# Substitutions in a nanobody against a response regulator receiver protein

The starting design is a nanobody (VHH) that sits against a response regulator receiver protein from Pseudomonadota, using CDR2, CDR3 and some framework residues to cover a patch of helices and loops.

Target sequence: MMSKQVLYVEDNEDNVYMLSRRLKRKGWEVDVAFTGEDGVKMASDKAYDLILMDLSLPGIDGWQATQILRDKGVATPIIALSAHAMQEHIDQAISAGANDFDSKPVDFTRLLEKMSKLGE

Starting nanobody: DVQLVESGGGLVQPGGSLRLSCAASGFTLSDYVMGWFRQAPGKEREFIGSIIWSDGLTFYAVSEKGRFTISRDNSKNTLYLQMNSLRPEDTAVYYCAARPSGGRGDFKYWGQGTLVTVSS

The predicted pose of the binder on its target:
């Protein structure tokens, strides 16, 4: 039986630790990238069921990383995560190729529902 | 025993071109992301772009559109920055840097820098 695999792109170690533990307890296998560059490479090299893309990243940001993945033909579902949930930021993420958007701080129940729907 | 050495800086006229080199020694570069940064007098250090050494994927800061190109020569362990259409505001000390792929986003190894002056 294959577990669902998610790539979590996030530079904040505390966020990574907390969310990864909760996702693993719900049966997800979680790989982590701490930069947009590494996220693009990992998502290009391995077939994930889902990507959680924090938009505020060092180096290239999450909007750029999302756009690059789509330009490379990576179709993996992407949920963009941001502390700034203004409509402009949501529209920009969708325009860059994200499938959904969620706000930080993370509401785990809501995020998990979105992940379950997209990761099917 | 790891070392990064930039070269190729100098005085150039506005509109001119310059290619910077960064020679790496003591590295297995296929395990690294390499980056270019610059620091103008009185300003904070600015990310220009990066390259994942193993596959040659390049990434650029949003502000650096179309004038700068990052490349590498794997056989010479050398990173390049081609700068075109140079402007006086490009005057800065340029640094190359390295960090392990897949790790945290902090660049650990830095060259001493090479000065580029754009002036008539």

All structures and binding effects described here come from computation rather than experiment. Residues are numbered sequentially along each chain, not by an antibody scheme.

In CDR2, the binder's F59 lies against target E37, V40, I60 and I68, and its S50 hydrogen-bonds to target E37. Target K41 is held by packing from binder I52 and a salt bridge from binder D55. In the framework, F47 rests on target G59, while target Q64 meets binder V62 and forms a backbone hydrogen bond with binder Y60.

In CDR3, R99 packs against and hydrogen-bonds to target T35, and pairs with target D38. Binder G102 makes a backbone hydrogen bond to the same aspartate, and binder R104 forms a salt bridge with target E13. Each mutant is made from, and compared with, the best design so far, called the incumbent.

## R104->S/G105->P

The CDR3 pair R104->S/G105->P is predicted to improve binding. Serine gives up the arginine's packing and salt bridge with target E13 and finds no lasting partner. Proline settles against target P58, where glycine only brushes target F34 and T35. Added packing and a stiffer loop may outweigh the lost charge pair, though neither substitution is tested alone. Both are carried forward in the new incumbent.

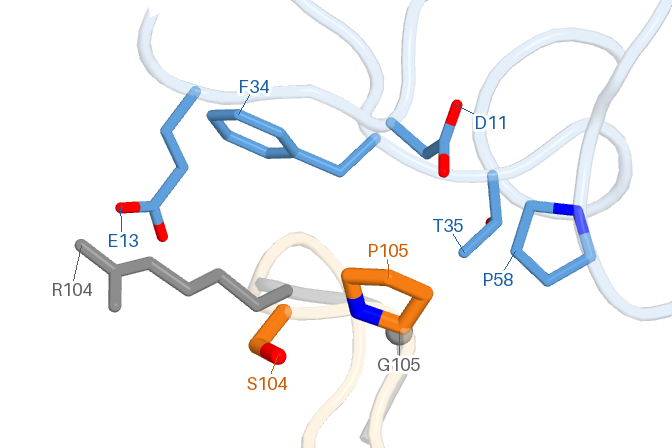
R104->S/G105->P near target D11, E13, F34, T35 and P58, with old side chains in gray, new ones in orange and target residues in blue. Each close-up shows one of several predicted models, with close polar atoms joined by dashes; the text goes by what most predictions agree on, which may be fewer bonds.

## L57->V/F59->V

With L57->V/F59->V in CDR2, predicted binding is far weaker. In the incumbent, L57 only grazes target V40 and K72, whereas F59 spreads across target E37, V40, I60 and I68. The mutant cannot be placed reliably on the target, so its contacts are unknown. Valine is probably too short to replace the ring, but the paired change leaves the cause open.

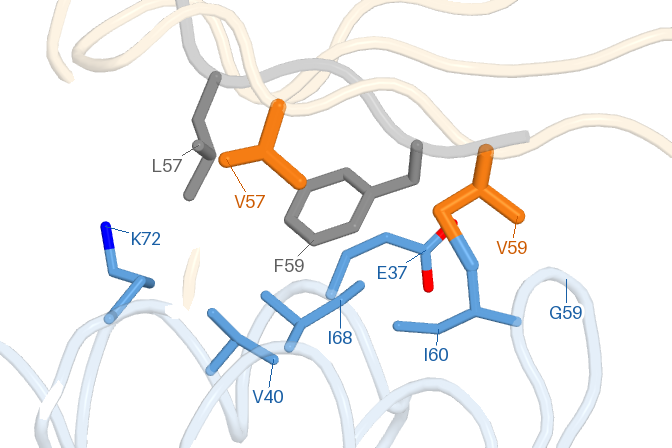
L57->V/F59->V with target E37, V40, G59, I60, I68 and K72.

## G103->P/P105->G

Shifting the CDR3 proline through G103->P/P105->G is predicted to impair binding severely. The change removes the ring that rests on target P58 and constrains a glycine lying lightly against target F34 and D38. No dependable bound arrangement emerges. Lost packing, an altered loop shape or both could be responsible, and the incumbent keeps its proline at 105.

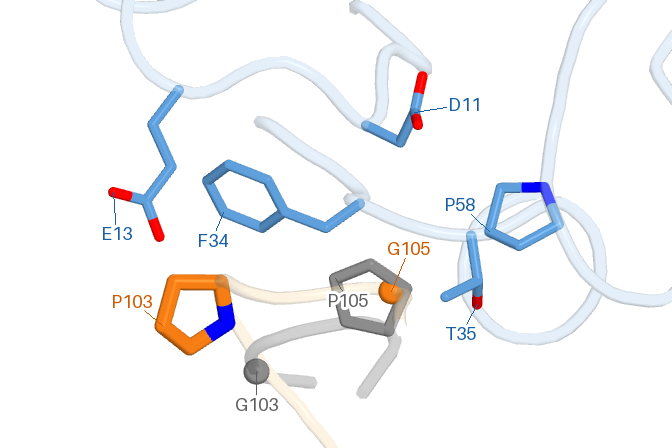
G103->P/P105->G beside target D11, E13, F34, T35 and P58.

## L57->Y/P105->I

The mutant L57->Y/P105->I is predicted to bind much more weakly. It puts a large ring at a CDR2 position that only skims target V40 and K72, and replaces the CDR3 proline that meets target P58. Isoleucine is also nonpolar but cannot restrain the backbone as proline does. With the mutant's placement uncertain, neither substitution can be singled out, and both are dropped.

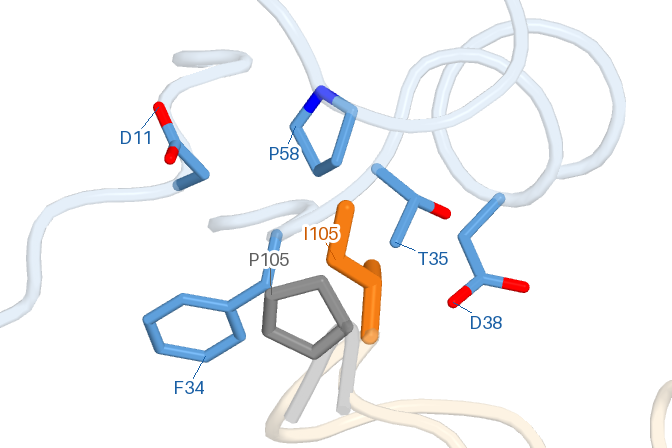
P105->I, with the mutant laid onto the incumbent's pose, near target D11, F34, T35, D38 and P58.

## F59->Y

The modelled interaction gets far weaker with F59->Y alone. Tyrosine adds just a hydroxyl to the CDR2 ring that covers target E37, V40, I60 and I68, yet the nanobody no longer docks convincingly. This patch is largely hydrocarbon, so a plausible reading is that it offers the hydroxyl too little room or no suitable hydrogen-bond partner. Phenylalanine stays.

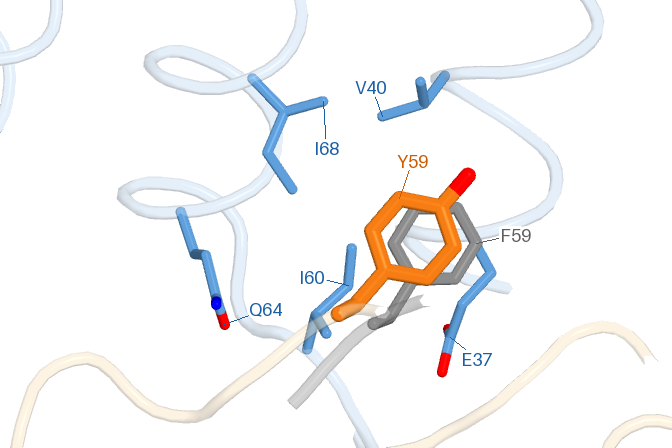
F59->Y among target E37, V40, I60, Q64 and I68.

## D55->R

Reversing a CDR2 charge with D55->R is predicted to impair binding greatly. The aspartate forms a salt bridge with target K41, and arginine would bring a positive charge toward that lysine. The mutant has no trustworthy bound structure, so the exchange of attraction for repulsion is an inference from the incumbent, which is retained.

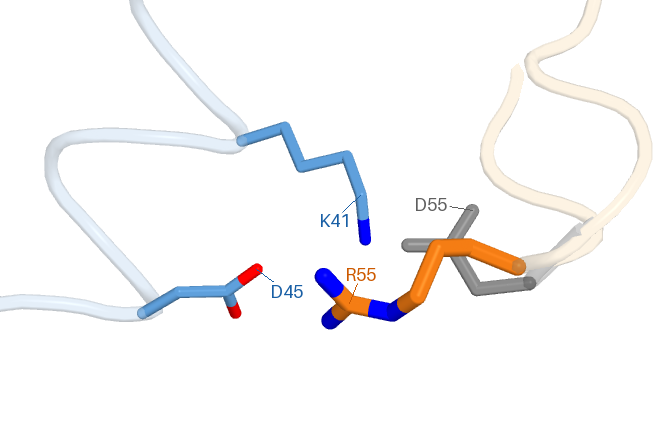
D55->R, superposed on the incumbent's pose, with target K41 and D45.

## R99->H

Predicted binding is much weaker after R99->H in CDR3. In the incumbent, the arginine lies against target T35, hydrogen-bonds to it, and forms salt bridges with target E37 as well as D38. Histidine is shorter and mostly uncharged at neutral pH, so it probably lacks the reach and charge that suit these acids. The mutant's position on the target is unresolved, and arginine remains.

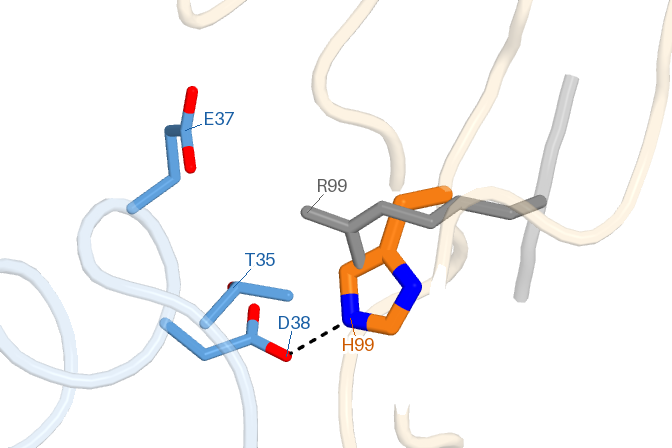
R99->H next to target T35, E37 and D38.

## G102->L

The CDR3 mutant G102->L is predicted to bind more weakly. Leucine preserves the backbone hydrogen bond to target D38 and adds packing against target D38 and M42, so the contacts alone do not explain the loss. Glycine may allow a loop conformation that becomes less comfortable with a bulky side chain. The incumbent is unchanged.

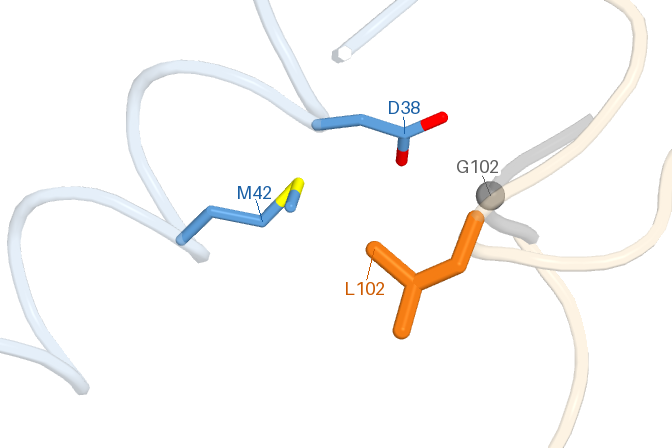
G102->L alongside target D38 and M42.

## F107->Y

With F107->Y in CDR3, the modelled interaction gets stronger. Neither ring makes a persistent contact with the target, so no direct interaction accounts for the gain. The hydroxyl might help support the loop or suit a partly exposed position, but both ideas are conjecture. Y107 joins S104 and P105 in the incumbent.

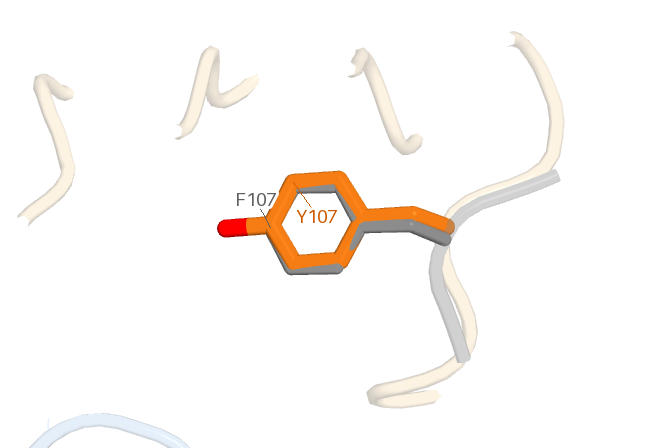
F107->Y, with no target residue close enough to be drawn.

## S101->F

The mutant S101->F is predicted to bind far more tightly. Serine at this CDR3 position hardly reaches target D38, whereas phenylalanine packs against both target D38 and K41. Charged residues have hydrocarbon segments on which a ring can lie, and covering them probably improves the fit. The ring may also shelter the salt bridges these residues make with binder R99 and D55. F101 is carried forward.

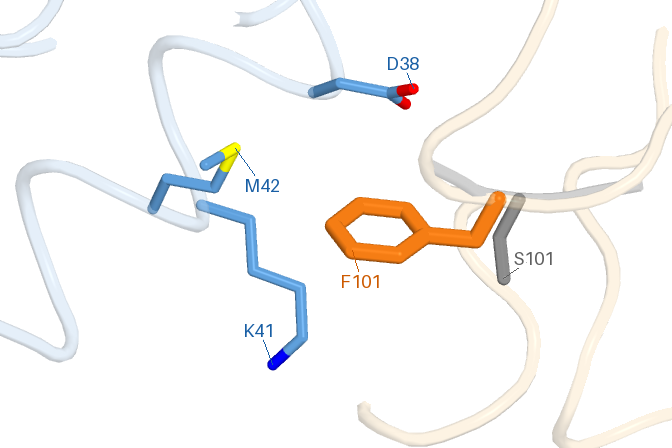
S101->F with target D38, K41 and M42.

## F59->L

Back in CDR2, F59->L is predicted to impair binding sharply. Leucine still lies against target E37, I60 and I68, but it loses the phenylalanine's contact with target V40. Hydrophobic character alone therefore seems insufficient, and the patch appears to favor the breadth and flatness of a phenyl ring. The incumbent keeps F59.

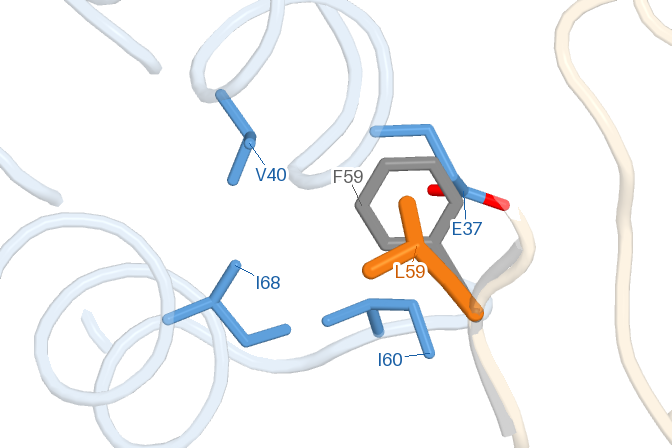
F59->L against target E37, V40, I60 and I68.

## S50->R

Predicted binding is far weaker with S50->R. The small CDR2 serine hydrogen-bonds to target E37, and although arginine could in principle pair with that glutamate, the mutant yields no credible complex. There may be too little space for so long a side chain, especially with the positive charge of binder R99 already at the same acid. Serine is retained.

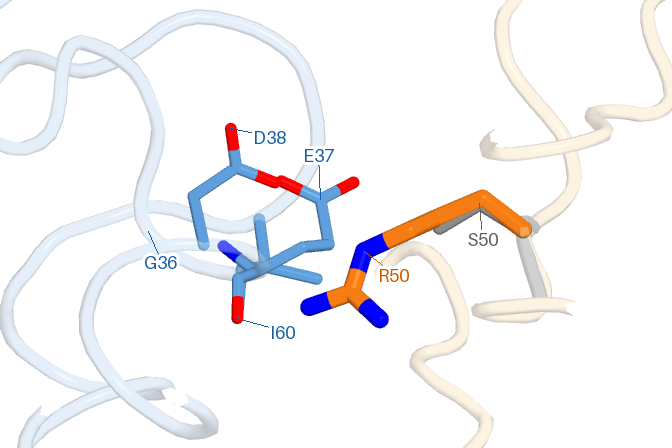
S50->R, overlaid on the incumbent's pose, near target G36, E37, D38 and I60.

## R99->Q

The modelled interaction gets weaker with R99->Q. Glutamine makes only glancing contact with target T35, giving up the hydrogen bond there and the salt bridges to target E37 and D38. Elsewhere in CDR3, P105 shifts from target P58 to target D11. As with histidine, a polar side chain seems a poor stand-in for a long, positively charged one, and the substitution is not kept.

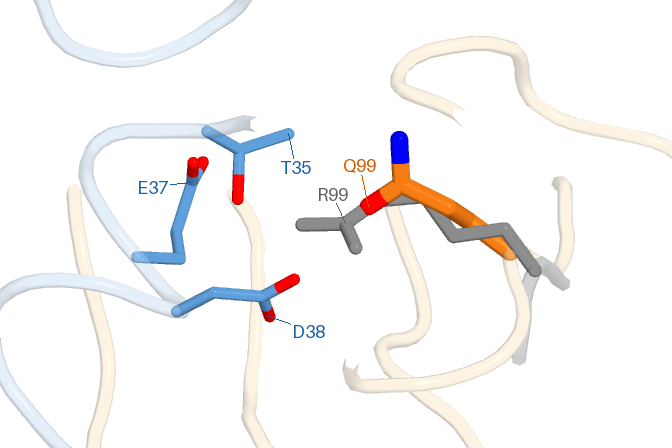
R99->Q facing target T35, E37 and D38.

## G102->I

The substitution G102->I is predicted to impair binding. The backbone hydrogen bond to target D38 survives and isoleucine gains packing against target M42, but binder P105 loses its contact with target P58. Leucine and isoleucine both reach the methionine without a net benefit, which suggests that bulk here costs the loop more than the packing returns. Glycine stays.

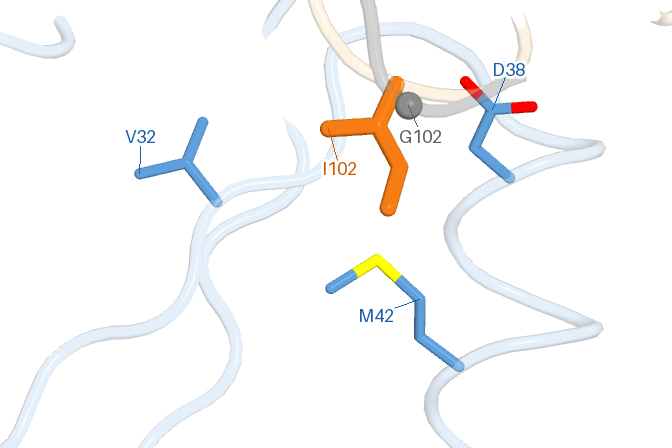
G102->I near target V32, D38 and M42.

## D55->Q

The mutant D55->Q is predicted to bind much more weakly. Glutamine is polar but neutral, so it cannot reproduce the CDR2 salt bridge to target K41, and no reliable binding mode is found. Taken with the arginine mutant, this suggests that losing the aspartate is costly even without added repulsion. The incumbent stands.

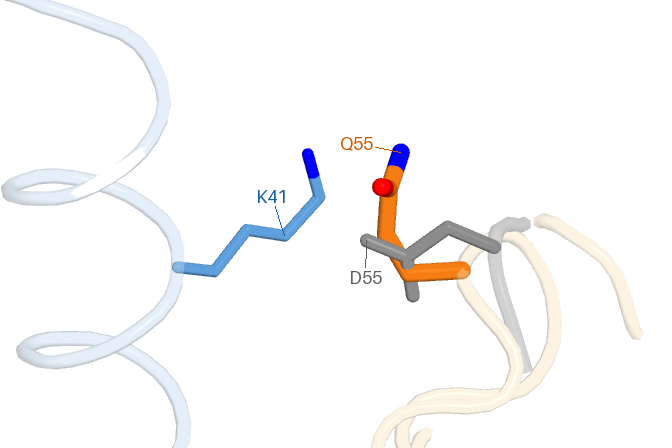
D55->Q beside target K41.

## F101->N

After F101->N, predicted binding is far weaker. Asparagine only brushes target D38, much as the original serine does, and the ring's packing against target D38 and K41 is gone. Both small polar residues fall well short of phenylalanine, supporting the idea that this CDR3 position works by covering surface. F101 remains.

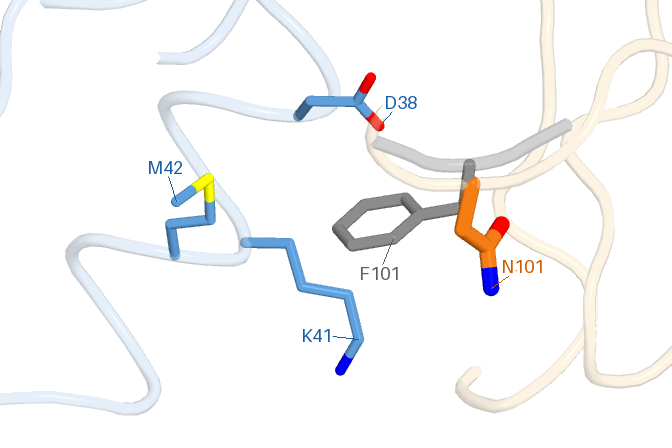
F101->N with target D38, K41 and M42.

## F59->I/R99->T

Together, F59->I/R99->T make the modelled interaction much weaker. The pair removes the CDR2 ring from the patch around target V40, I60 and I68, and the CDR3 charge from target E37 and D38. The resulting complex is too uncertain to read. Single substitutions at each position suggest that both losses matter, but their shares cannot be separated, and neither change is kept.

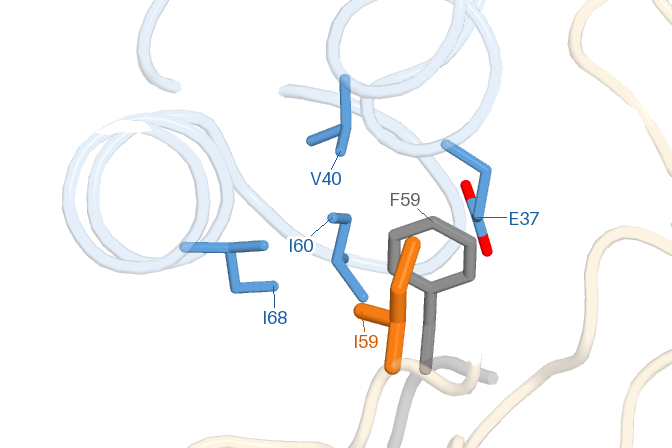
F59->I among target E37, V40, I60 and I68.

## L57->I

Predicted binding is essentially unchanged by L57->I. Leucine makes faint contact with target V40 and K72, and isoleucine only with the lysine. This CDR2 position appears to lie at the rim of the interface, where rearranging a nonpolar side chain of the same size matters little. The incumbent keeps leucine.

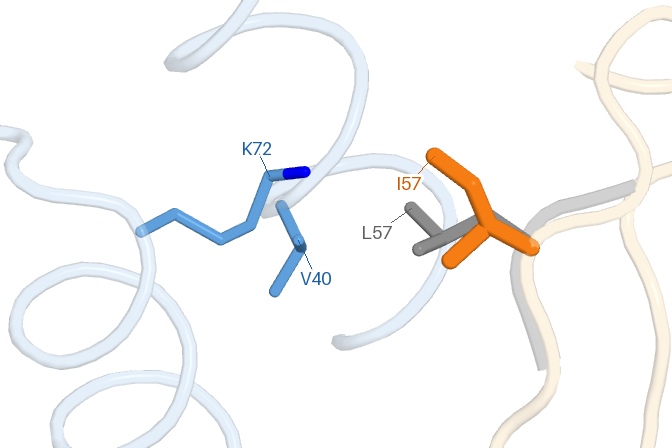
L57->I near target V40 and K72.

## G103->L

The CDR3 mutant G103->L is predicted to bind about as tightly as the incumbent. Glycine grazes target F34 and D38, and leucine only the former. Binder R99 loses its salt bridge to target E37, while binder P105 trades target P58 for target D11. These shifts may offset one another or simply be minor; the contacts do not settle which. The substitution is not carried forward.

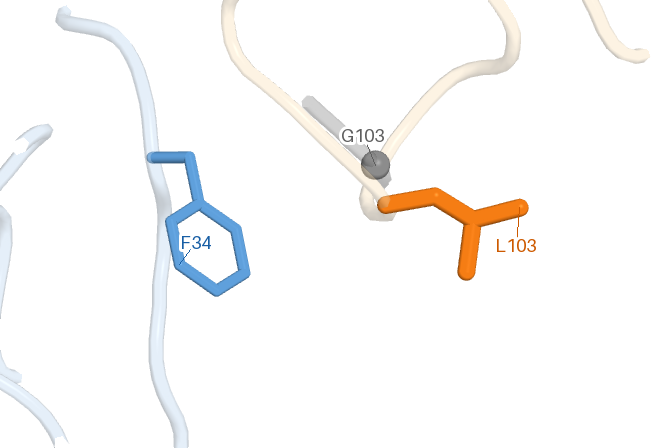
G103->L beside target F34.

## The combined design: S101->F/R104->S/G105->P/F107->Y

The best design overall carries S101->F/R104->S/G105->P/F107->Y, all in CDR3, and is predicted to bind far more tightly than the start. Its interface is modelled with confidence and preserves the starting CDR2 and framework contacts.

Final nanobody: DVQLVESGGGLVQPGGSLRLSCAASGFTLSDYVMGWFRQAPGKEREFIGSIIWSDGLTFYAVSEKGRFTISRDNSKNTLYLQMNSLRPEDTAVYYCAARPFGGSPDYKYWGQGTLVTVSS

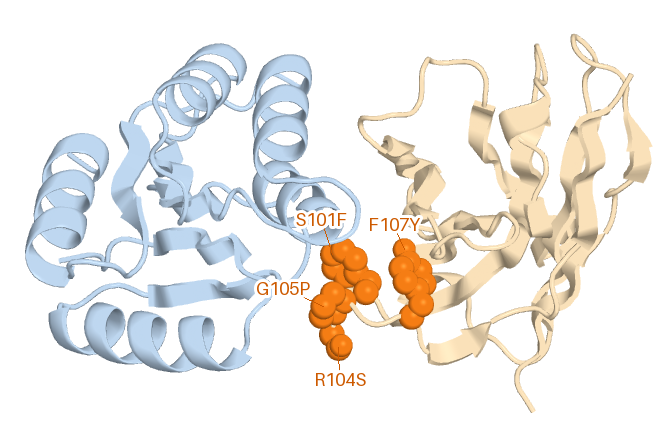
The whole final complex, with the target in pale blue, the binder in pale orange and the side chains that differ from the start as orange spheres.

## What this target wants from a binder

The predictions favor phenylalanine at two binder positions. At 59 it covers the mostly nonpolar patch around target V40, I60 and I68, and at 101 it lies across target D38 and K41. Around these rings, the models prefer closely matched polar partners: aspartate at 55 for target K41, arginine at 99 for target T35, E37 and D38, and a small hydrogen-bonding serine at 50 for target E37. Binder F47, I52, Y60 and V62 complete the interface, though no mutant tests them.

Elsewhere in CDR3, the predictions favor glycine at 102, serine and proline together at 104 and 105, and tyrosine at 107, whose benefit appears indirect. The salt bridge to target E13 can be given up as part of the serine and proline pair. Binder positions 57 and 103 accept isoleucine and leucine, respectively, without predicted gain.

The models disfavor tyrosine or leucine at binder position 59, removal of the charge at 55 or 99, arginine at 50 and small polar residues at 101. They also disfavor bulky aliphatic side chains at 102, even though these add contact with the target.